# Side-chain substitutions in a minibinder against a Sphingobacterium lipocalin-like protein

The starting design was a 79-residue helical minibinder, modelled with its second and third helices against a lipocalin-like domain-containing protein from Sphingobacterium. All structures and binding outcomes described here were computed, not measured.

Target sequence: MRSISKLLTCLACFVCAGCSKETSNQNRYLEGSYSGKFIVNYKNQDQTFTGDVTVRFKADSFFCTANKNRFPAGGSGTYKIVGDQIIFKDKNIWTADFDWALILNYDYTYSFDGKDLNLSKAPYQNNSYIYKLTKD

Starting binder sequence: SFKGLSAKELRQVLKDFLAKVKREIAGGTIDVDASYRYLDEMAIYWGHNISGSISPDDENYKAISATLQRLIELLKAQQ

Predicted structure:
Amino acid sequence: MRSISKLLTCLACFVCAGCSKETSNQNRYLEGSYSGKFIVNYKNQDQTFTGDVTVRFKADSFFCTANKNRFPAGGSGTYKIVGDQIIFKDKNIWTADFDWALILNYDYTYSFDGKDLNLSKAPYQNNSYIYKLTKD
Amino acid sequence: SFKGLSAKELRQVLKDFLAKVKREIAGGTIDVDASYRYLDEMAIYWGHNISGSISPDDENYKAISATLQRLIELLKAQQ
């Protein structure tokens, strides 16, 4: 019984160490594929750009599609949910010849109702960067 | 966040940051995530405020672009 209890404790520690499940319960919160629009408003230039986008979440990983016009530029890597924000950590190497706010990276305020996922980057110089997504 | 920097001022900020990153890498004290986040803020500022307002042949343009690229390479190598 003590040896079996030690094995169960090790399995419990393995499950807790794999808390990828504690983090996974939060990460399973978003698990799946979401599609919709990426909307950029450059207010000072009175310009709006829109592009189709898919964002996938699996465990602690994300993948965001890109298009030729970089709306969005895309991104892939890891993510975590902290309060009312999702923090993305993109793993790719980028050139510095475009607006890096078009990359799905770092802090987004989110809303999620089980189906609709909205991401909003903090405003920068009257620019807004919004993902309006629906679970596939 | 960055406000009101000229191209010459941003060039100097980036030069100083590159020197700091090199020292911290050599000293084993680099905070790669914080440093890359700071780089991201500078790249966003550069793209929105300066790069479109000066010629690519401008010496400040060239220096900023090269320094940004060098910082990207250095910090990604640490990840």
């Amino acid at each position: 019984m003590r040896s079996i209890s030690k094995l169960l404790t090790c399995l419990a520690c393995f499950v807790c160490a794999g808390c990828s499940k504690e983090t996974s319960n939060q990460n399973r919160y978003l698990e799946g594929s979401y599609s919709g629009k990426f909307i950029v408003n450059y207010k000072n230039q009175d310009q709006t750009f829109t592009g189709d986008v898919t964002v996938r979440f699996k465990a602690d990983s994300f993948f965001c599609t890109a298009n030729k016009n970089r709306f969005p530029a895309g991104g892939s890597g890891t993510y975590k949910i902290v309060g009312d924000q999702i923090i993305f950590k993109d793993k790719n190497i980028w050139t510095a010849d475009f607006d890096w706010a078009l990359i799905l990276n770092y802090d987004y305020t989110y809303s999620f109702d089980g189906k609709d996922l909205n991401l909003s980057k903090a405003p920068y110089q009257n620019n807004s960067y919004i993902y309006k997504l629906t679970k596939d | 966040s960055f406000k009101g920097l000229s191209a010459k001022e941003l060039r100097q900020v980036l030069k100083d940051f590159l020197a700091k990153v090199k020292r911290e890498i050599a000293g084993g004290t680099i905070d790669v995530d914080a440093s890359y986040r700071y780089l991201d803020e500078m790249a966003i500022y550069w793209g929105h405020n300066i790069s479109g307002s000066i010629s690519p042949d401008d010496e400040n343009y060239k220096a900023i672009s090269a320094t940004l690229q060098r910082l990207i390479e250095l910090l990604k190598a640490q990840q």

Binder helix 2 supplied most of the interface. At one end, Asp33 and Arg37 formed salt bridges with target Lys89 and Asp107. Binder Tyr36, Ala43 and Ile44 gathered around target Trp100, and at the far end His48 hydrogen-bonded to target Asp99, Asn127 and Tyr129. Helix 3 followed the target loop from Asp90 to Ala96, reaching it through binder Leu68 and Lys76. Every substitution below was made in the binder.

## 1. p.Ile72Gln

Ile72, on helix 3, rested against target Trp100. Replacing it with glutamine was predicted to be helpful, and the variant became the working design. Gln72 kept that contact, added packing on target Ile93 and Trp94, and hydrogen-bonded to the Trp94 backbone. An amide suits an exposed loop backbone, which probably outweighed two losses: binder Tyr36 left target Trp100, and binder Arg37 gave up a backbone hydrogen bond with target Tyr106.

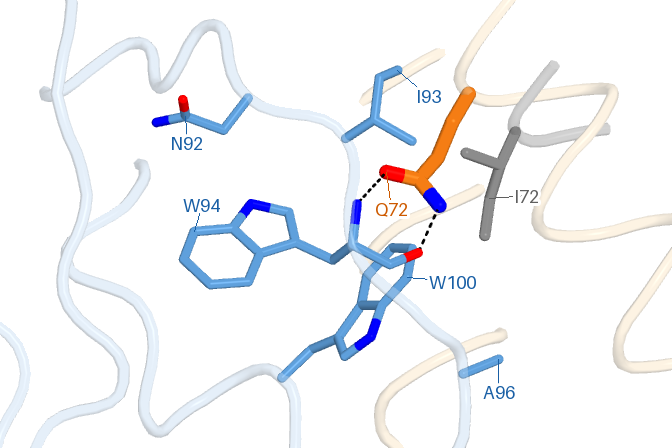
The p.Ile72Gln site, with the old side chain in gray, the new one in orange, and target residues including Ile93, Trp94 and Trp100 in blue. Throughout, dashed lines are the polar contacts of just the one model drawn; a bond that most other predictions lack is treated as absent in the text.

## 2. p.Arg37Ala and p.Asn49Glu

Arg37 lay against target Tyr106 while pairing with Asp107, and binder Asn49 hydrogen-bonded to target Gln125. Together the substitutions were computed to be strongly unfavorable, and neither was kept. The binder could no longer be placed reliably. Losing a salt bridge while adding negative charge near an acidic surface was a plausible cause, though the two effects could not be separated.

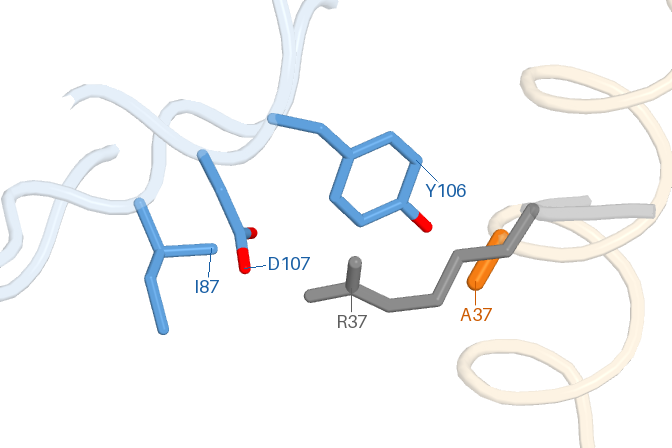
The p.Arg37Ala site with target Ile87, Tyr106 and Asp107.

## 3. p.Pro56Lys

Pro56 sat in a binder loop and had no consistent contact with the target. Lysine here was predicted to be helpful and was carried forward. It found no stable partner on the target either, so the contacts did not explain the gain.

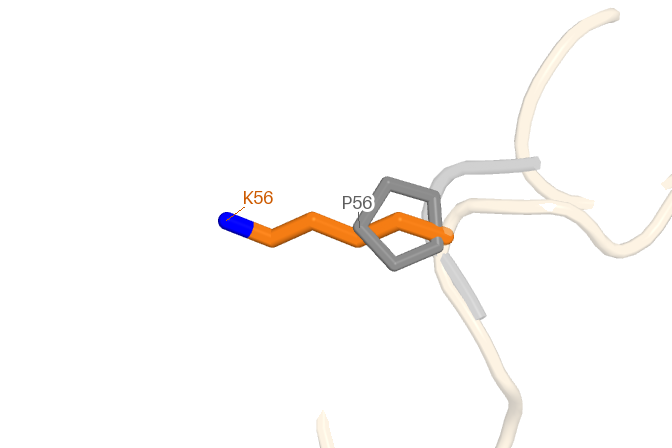
The p.Pro56Lys site, with no target residue near enough to be drawn.

## 4. p.Ala43Lys

The methyl group of Ala43, on helix 2, met target Trp100. The change to lysine was predicted to be very harmful, so alanine stayed. No dependable model of the complex emerged. Most likely a long, charged side chain could not be accommodated so close to the indole ring.

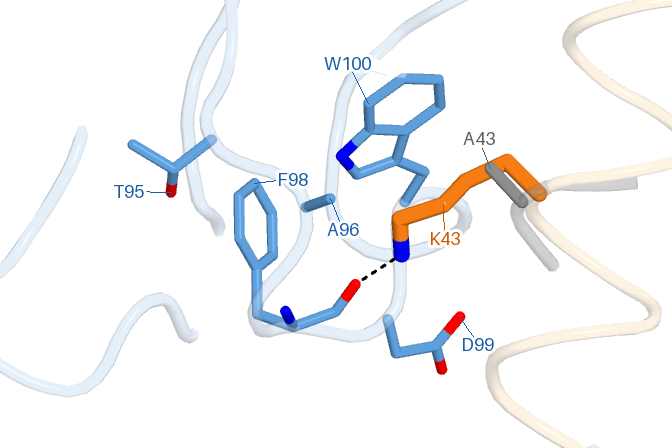
A view of p.Ala43Lys with target Ala96, Phe98, Asp99 and Trp100.

## 5. p.Asp33Pro

Asp33 formed the salt bridge to target Lys89. Proline was computed to be highly unfavorable and was discarded. The binder's position became uncertain. Besides removing the charge, proline lacks the backbone amide hydrogen used in helical bonding, so it may have disturbed helix 2 as well.

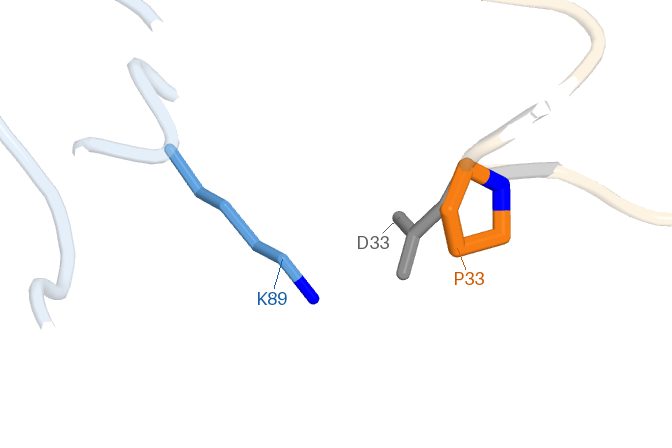
The p.Asp33Pro variant laid onto the earlier design's pose, with target Lys89.

## 6. p.Gly47Tyr

Gly47, on helix 2, made no lasting contact with the target. Introducing tyrosine was predicted to be very helpful, and it joined the working design. The ring lay across target Asp97, Phe98 and Asp99, apparently covering a stretch of loop that glycine had left open. Replacing glycine may also have steadied the helix. Elsewhere, binder Leu39 reached target Trp100, and binder Asp33 gained packing and a hydrogen bond with target Tyr106, while binder Asp40 lost its packing on that ring.

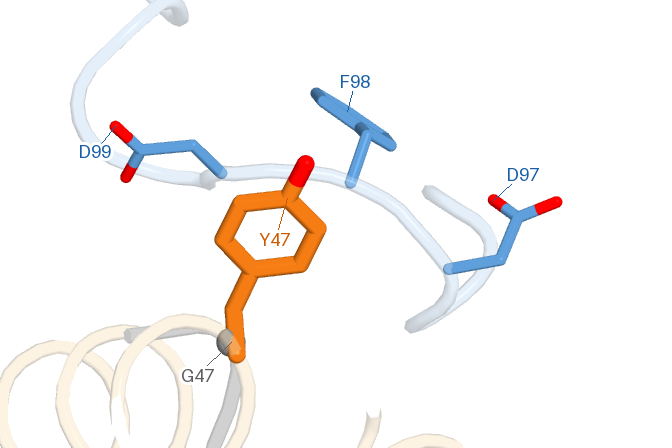
The p.Gly47Tyr site beside target Asp97, Phe98 and Asp99.

## 7. p.Arg37Asp

Arg37 still leaned on target Tyr106 and paired with Asp107. Reversing its charge was computed to be strongly unfavorable, and arginine was retained. Asp37 only grazed Tyr106, and the salt bridge was gone. Binder Asp40 returned to target Tyr106, but binder Asp33 and Leu39 lost their recently gained contacts. A carboxylate facing target Asp107 probably turned attraction into repulsion, consistent with the earlier variant in which this arginine was also removed.

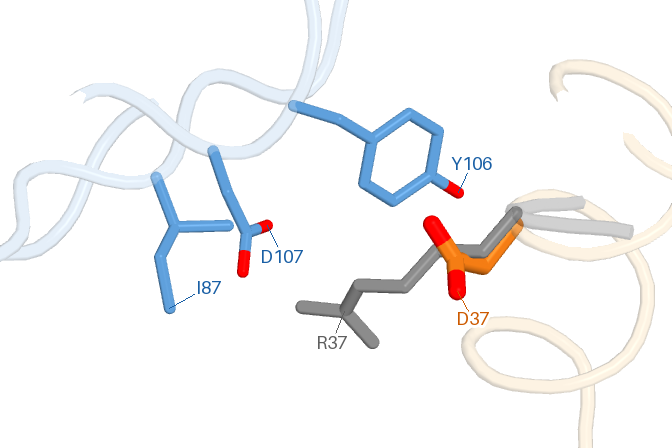
A close-up of p.Arg37Asp with target Ile87, Tyr106 and Asp107.

## 8. p.Asp40Asn

Asp40 made only glancing contact with target Trp100 and Lys121. Its amide counterpart was predicted to be harmless but no improvement, leaving the working design unchanged. Asn40 settled against target Tyr106, while binder Asp33 withdrew from that residue and binder Lys76 lost its packing on target Asn92. The charge at position 40 seemed to matter little.

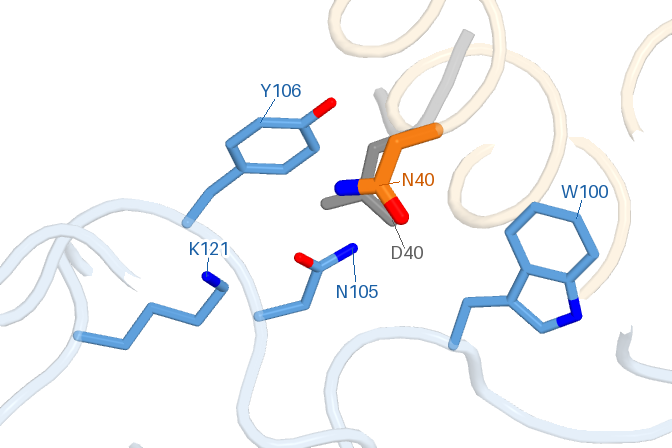
The p.Asp40Asn site among target Trp100, Asn105, Tyr106 and Lys121.

## 9. p.Tyr45Val

Tyr45 just brushed target Tyr124. Valine in its place was predicted to be harmful and was not adopted. Although Val45 packed against Tyr124, its binder neighbor Ile44 came away from target Trp100. A small shift in helix 2, perhaps encouraged by valine's modest helix propensity, may have cost more than the new contact returned.

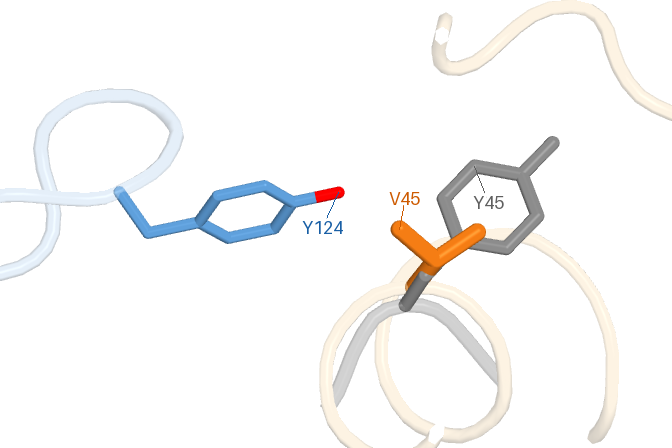
A view of p.Tyr45Val next to target Tyr124.

## 10. p.Tyr36Phe

Tyr36 rested on target Tyr106. Removing its hydroxyl was computed to be essentially neutral, and the working design kept tyrosine. Phe36 touched Tyr106 only lightly, and binder Asp40 replaced Asp33 against that target ring. The hydroxyl appeared dispensable in this setting.

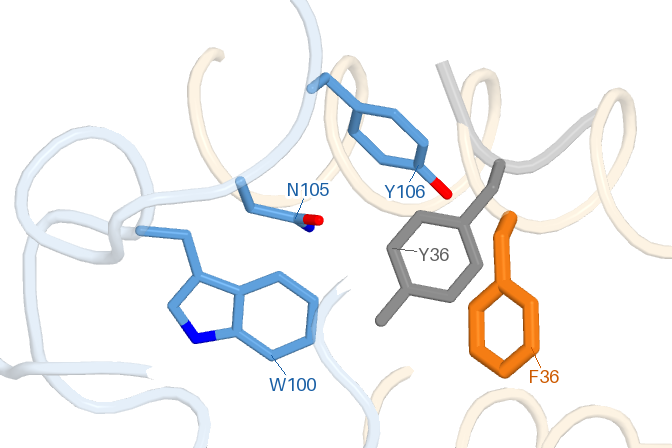
The p.Tyr36Phe site with target Trp100, Asn105 and Tyr106.

## 11. p.Ile44Gly

Ile44 was nestled among target Trp100, Ala101 and Tyr124. Deleting the side chain was predicted to be harmless, though with no gain to carry forward. Target Tyr124 now made backbone hydrogen bonds with binder Gly44 and Asp40, and binder His48 shifted its packing from target Tyr124 to Gln125. Binder Trp46 and Lys76 lost contacts with target Ala96 and Lys91, respectively. The new hydrogen bonds may have offset the missing hydrophobic surface.

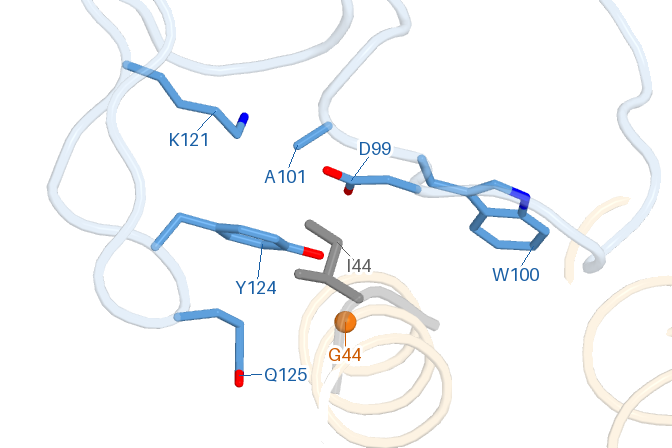
A close-up of p.Ile44Gly with target residues including Trp100, Ala101 and Tyr124.

## 12. p.Asp33Ala

In the working design, Asp33 paired with target Lys89 and both touched and hydrogen-bonded to target Tyr106. Truncation to alanine was computed to be unfavorable, so aspartate remained. Ala33 kept only a faint contact with Tyr106, and binder Lys76 slipped off target Lys91. Since alanine suits a helix, the penalty pointed to the lost carboxylate; the larger penalty for proline may have included backbone strain.

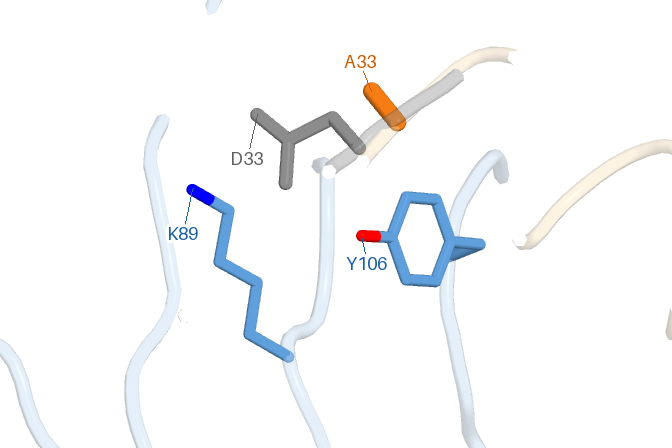
The p.Asp33Ala site with target Lys89 and Tyr106.

## 13. p.Tyr36Phe and p.Tyr45Val

This variant combined two earlier substitutions, at Tyr36, which lay on target Tyr106, and Tyr45, which skimmed target Tyr124. The pair was predicted to be very harmful and was dropped. Phe36 still packed on Tyr106 and Val45 scarcely reached Tyr124, while binder Asp33 lost target Tyr106 and binder Ile44 lost target Trp100. The cost exceeded what the single variants suggested, perhaps because helix 2 was loosened in two places at once.

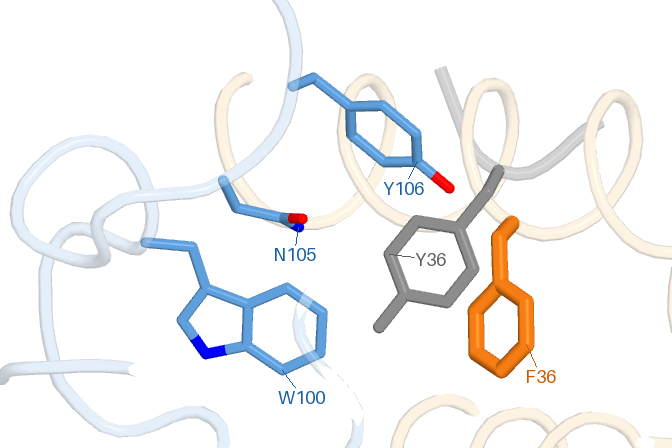
The p.Tyr36Phe site in the double variant, with target Trp100, Asn105 and Tyr106.

## 14. p.Tyr36Leu and p.Gln69Val

Tyr36 sat against target Tyr106, and binder Gln69, on helix 3, lightly touched target Ile93, Trp94 and Thr95. This combination was computed to be favorable, and both substitutions entered the working design. Leu36 made only marginal contact with Tyr106, where binder Asp40 again took over from Asp33. Val69 skirted the target loop from Ile93 to Ala96. Such light contacts did not account for the gain, and neither substitution could be credited alone.

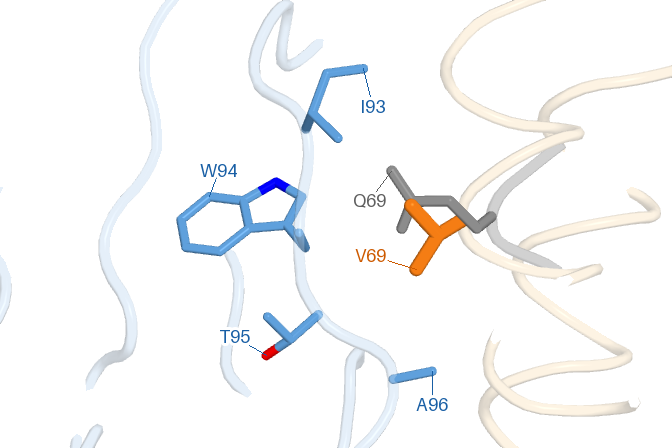
A view of p.Gln69Val with target Ile93, Trp94, Thr95 and Ala96.

## 15. p.Tyr45Thr

Tyr45 remained at the fringe of target Tyr124. Threonine was predicted to make no appreciable difference and was not taken up. Thr45 hydrogen-bonded to Tyr124. Threonine is branched like valine, so branching alone could not explain the earlier penalty. The hydroxyl may have compensated, although the working design had also changed in between.

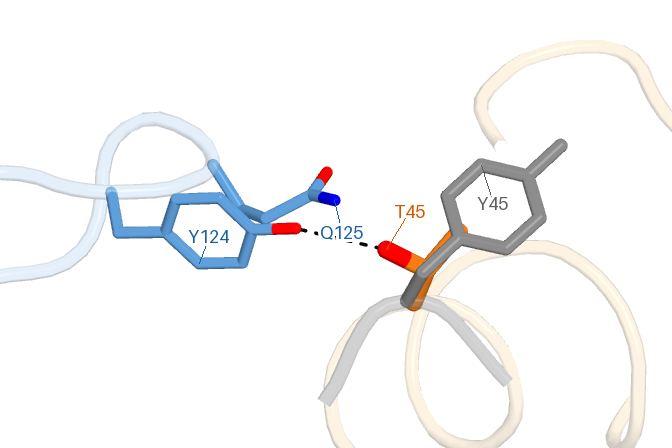
The p.Tyr45Thr site beside target Tyr124 and Gln125.

## 16. p.Leu36Ser and p.Ser65Pro

Leu36 and Ser65 had slight contacts with target Tyr106 and Ala96, respectively. Changing both was predicted to be harmless without being helpful, and the working design stood. The new residues made the same slight contacts, suggesting that both positions were peripheral. Why helix 3 tolerated a proline was not evident from the interface.

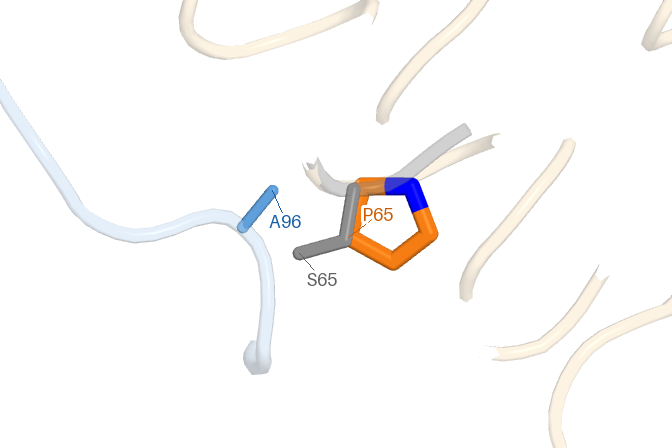
A close-up of p.Ser65Pro with target Ala96.

## 17. p.Asp33Ala and p.Leu36Lys

Asp33 held its salt bridge to target Lys89, while binder Leu36 grazed target Tyr106. The double substitution was computed to be strongly unfavorable and was set aside. Ala33 had no persistent partner, and Lys36 made a backbone hydrogen bond with Tyr106. Binder Lys76 lost its salt bridge to target Asp90 and its bonds to the Asp90 and Asn92 backbone, bonding to the Lys91 backbone instead. Disrupting polar anchors on both helices may explain why this cost more than p.Asp33Ala alone had in the earlier working design.

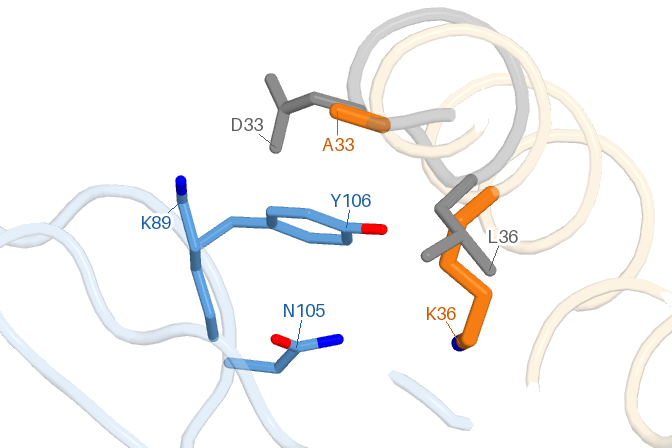
The p.Leu36Lys and p.Asp33Ala sites with target Lys89, Asn105 and Tyr106.

## 18. p.Glu73Leu

Glu73, on helix 3, leaned against target Ile93. Leucine was computed to be neither favorable nor unfavorable, so glutamate stayed. Leu73 packed on the same residue, suggesting that the aliphatic part of glutamate already supplied what this contact needed.

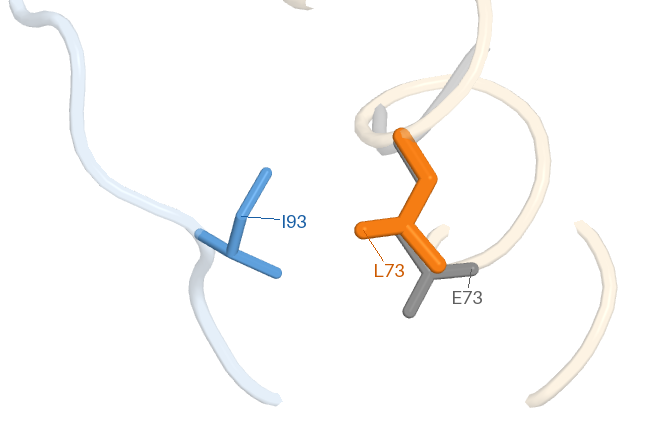
A view of p.Glu73Leu next to target Ile93.

## 19. p.Tyr45Met

Tyr45 still had only a passing contact with target Tyr124. The methionine variant was predicted to be harmless, with no advantage, and was not kept. Met45 touched Tyr124 just as lightly, so an aromatic ring seemed unnecessary here.

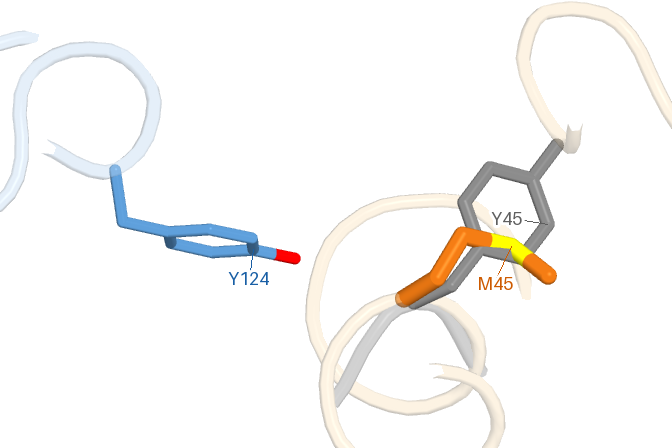
The p.Tyr45Met site with target Tyr124.

## The final design and what the target wants

The best design overall was variant 14, which carried p.Tyr36Leu, p.Gly47Tyr, p.Pro56Lys, p.Gln69Val and p.Ile72Gln. Its predicted binding was far more favorable than that of the starting design, and its interface was modelled with confidence.

Final binder sequence: SFKGLSAKELRQVLKDFLAKVKREIAGGTIDVDASLRYLDEMAIYWYHNISGSISKDDENYKAISATLVRLQELLKAQQ

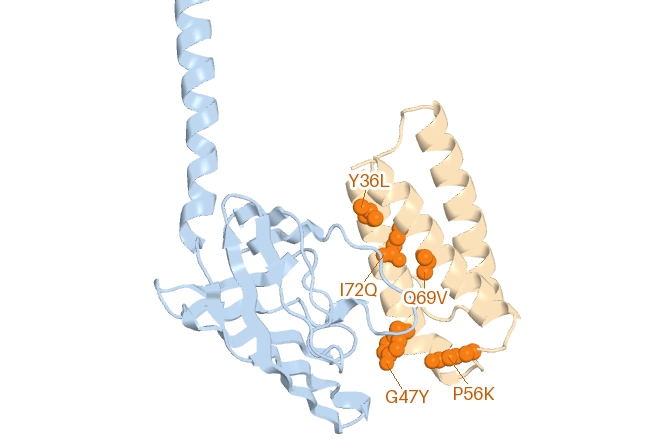
The whole final complex, with the target in pale blue, the binder in pale orange, and side chains that differ from the start as orange spheres.

The predictions favored a binder that covered the target from Ile93 to Trp100. Tyrosine at binder position 47, lying over target Asp97 to Asp99, gave the largest gain. Glutamine at 72 combined packing with a hydrogen bond to the target Trp94 backbone, and a small alanine at 43 fitted against target Trp100. They also favored complementary charges on helix 2, with aspartate at 33 facing target Lys89 and arginine at 37 facing target Asp107. Binder Trp46, His48, Asn49 and Lys76 supplied further hydrogen bonds, and Leu39 and Leu68 added packing, though none of these was varied alone.

Binder positions 36, 40, 44, 65 and 73 each tolerated some change, and 45 accepted threonine or methionine. Lys56 and the Leu36 and Val69 pair were favored without a clear structural reason. The predictions argued against removing the charge at 33 or reversing it at 37, against proline at 33 and lysine at 43, and against valine at 45, especially alongside phenylalanine at 36.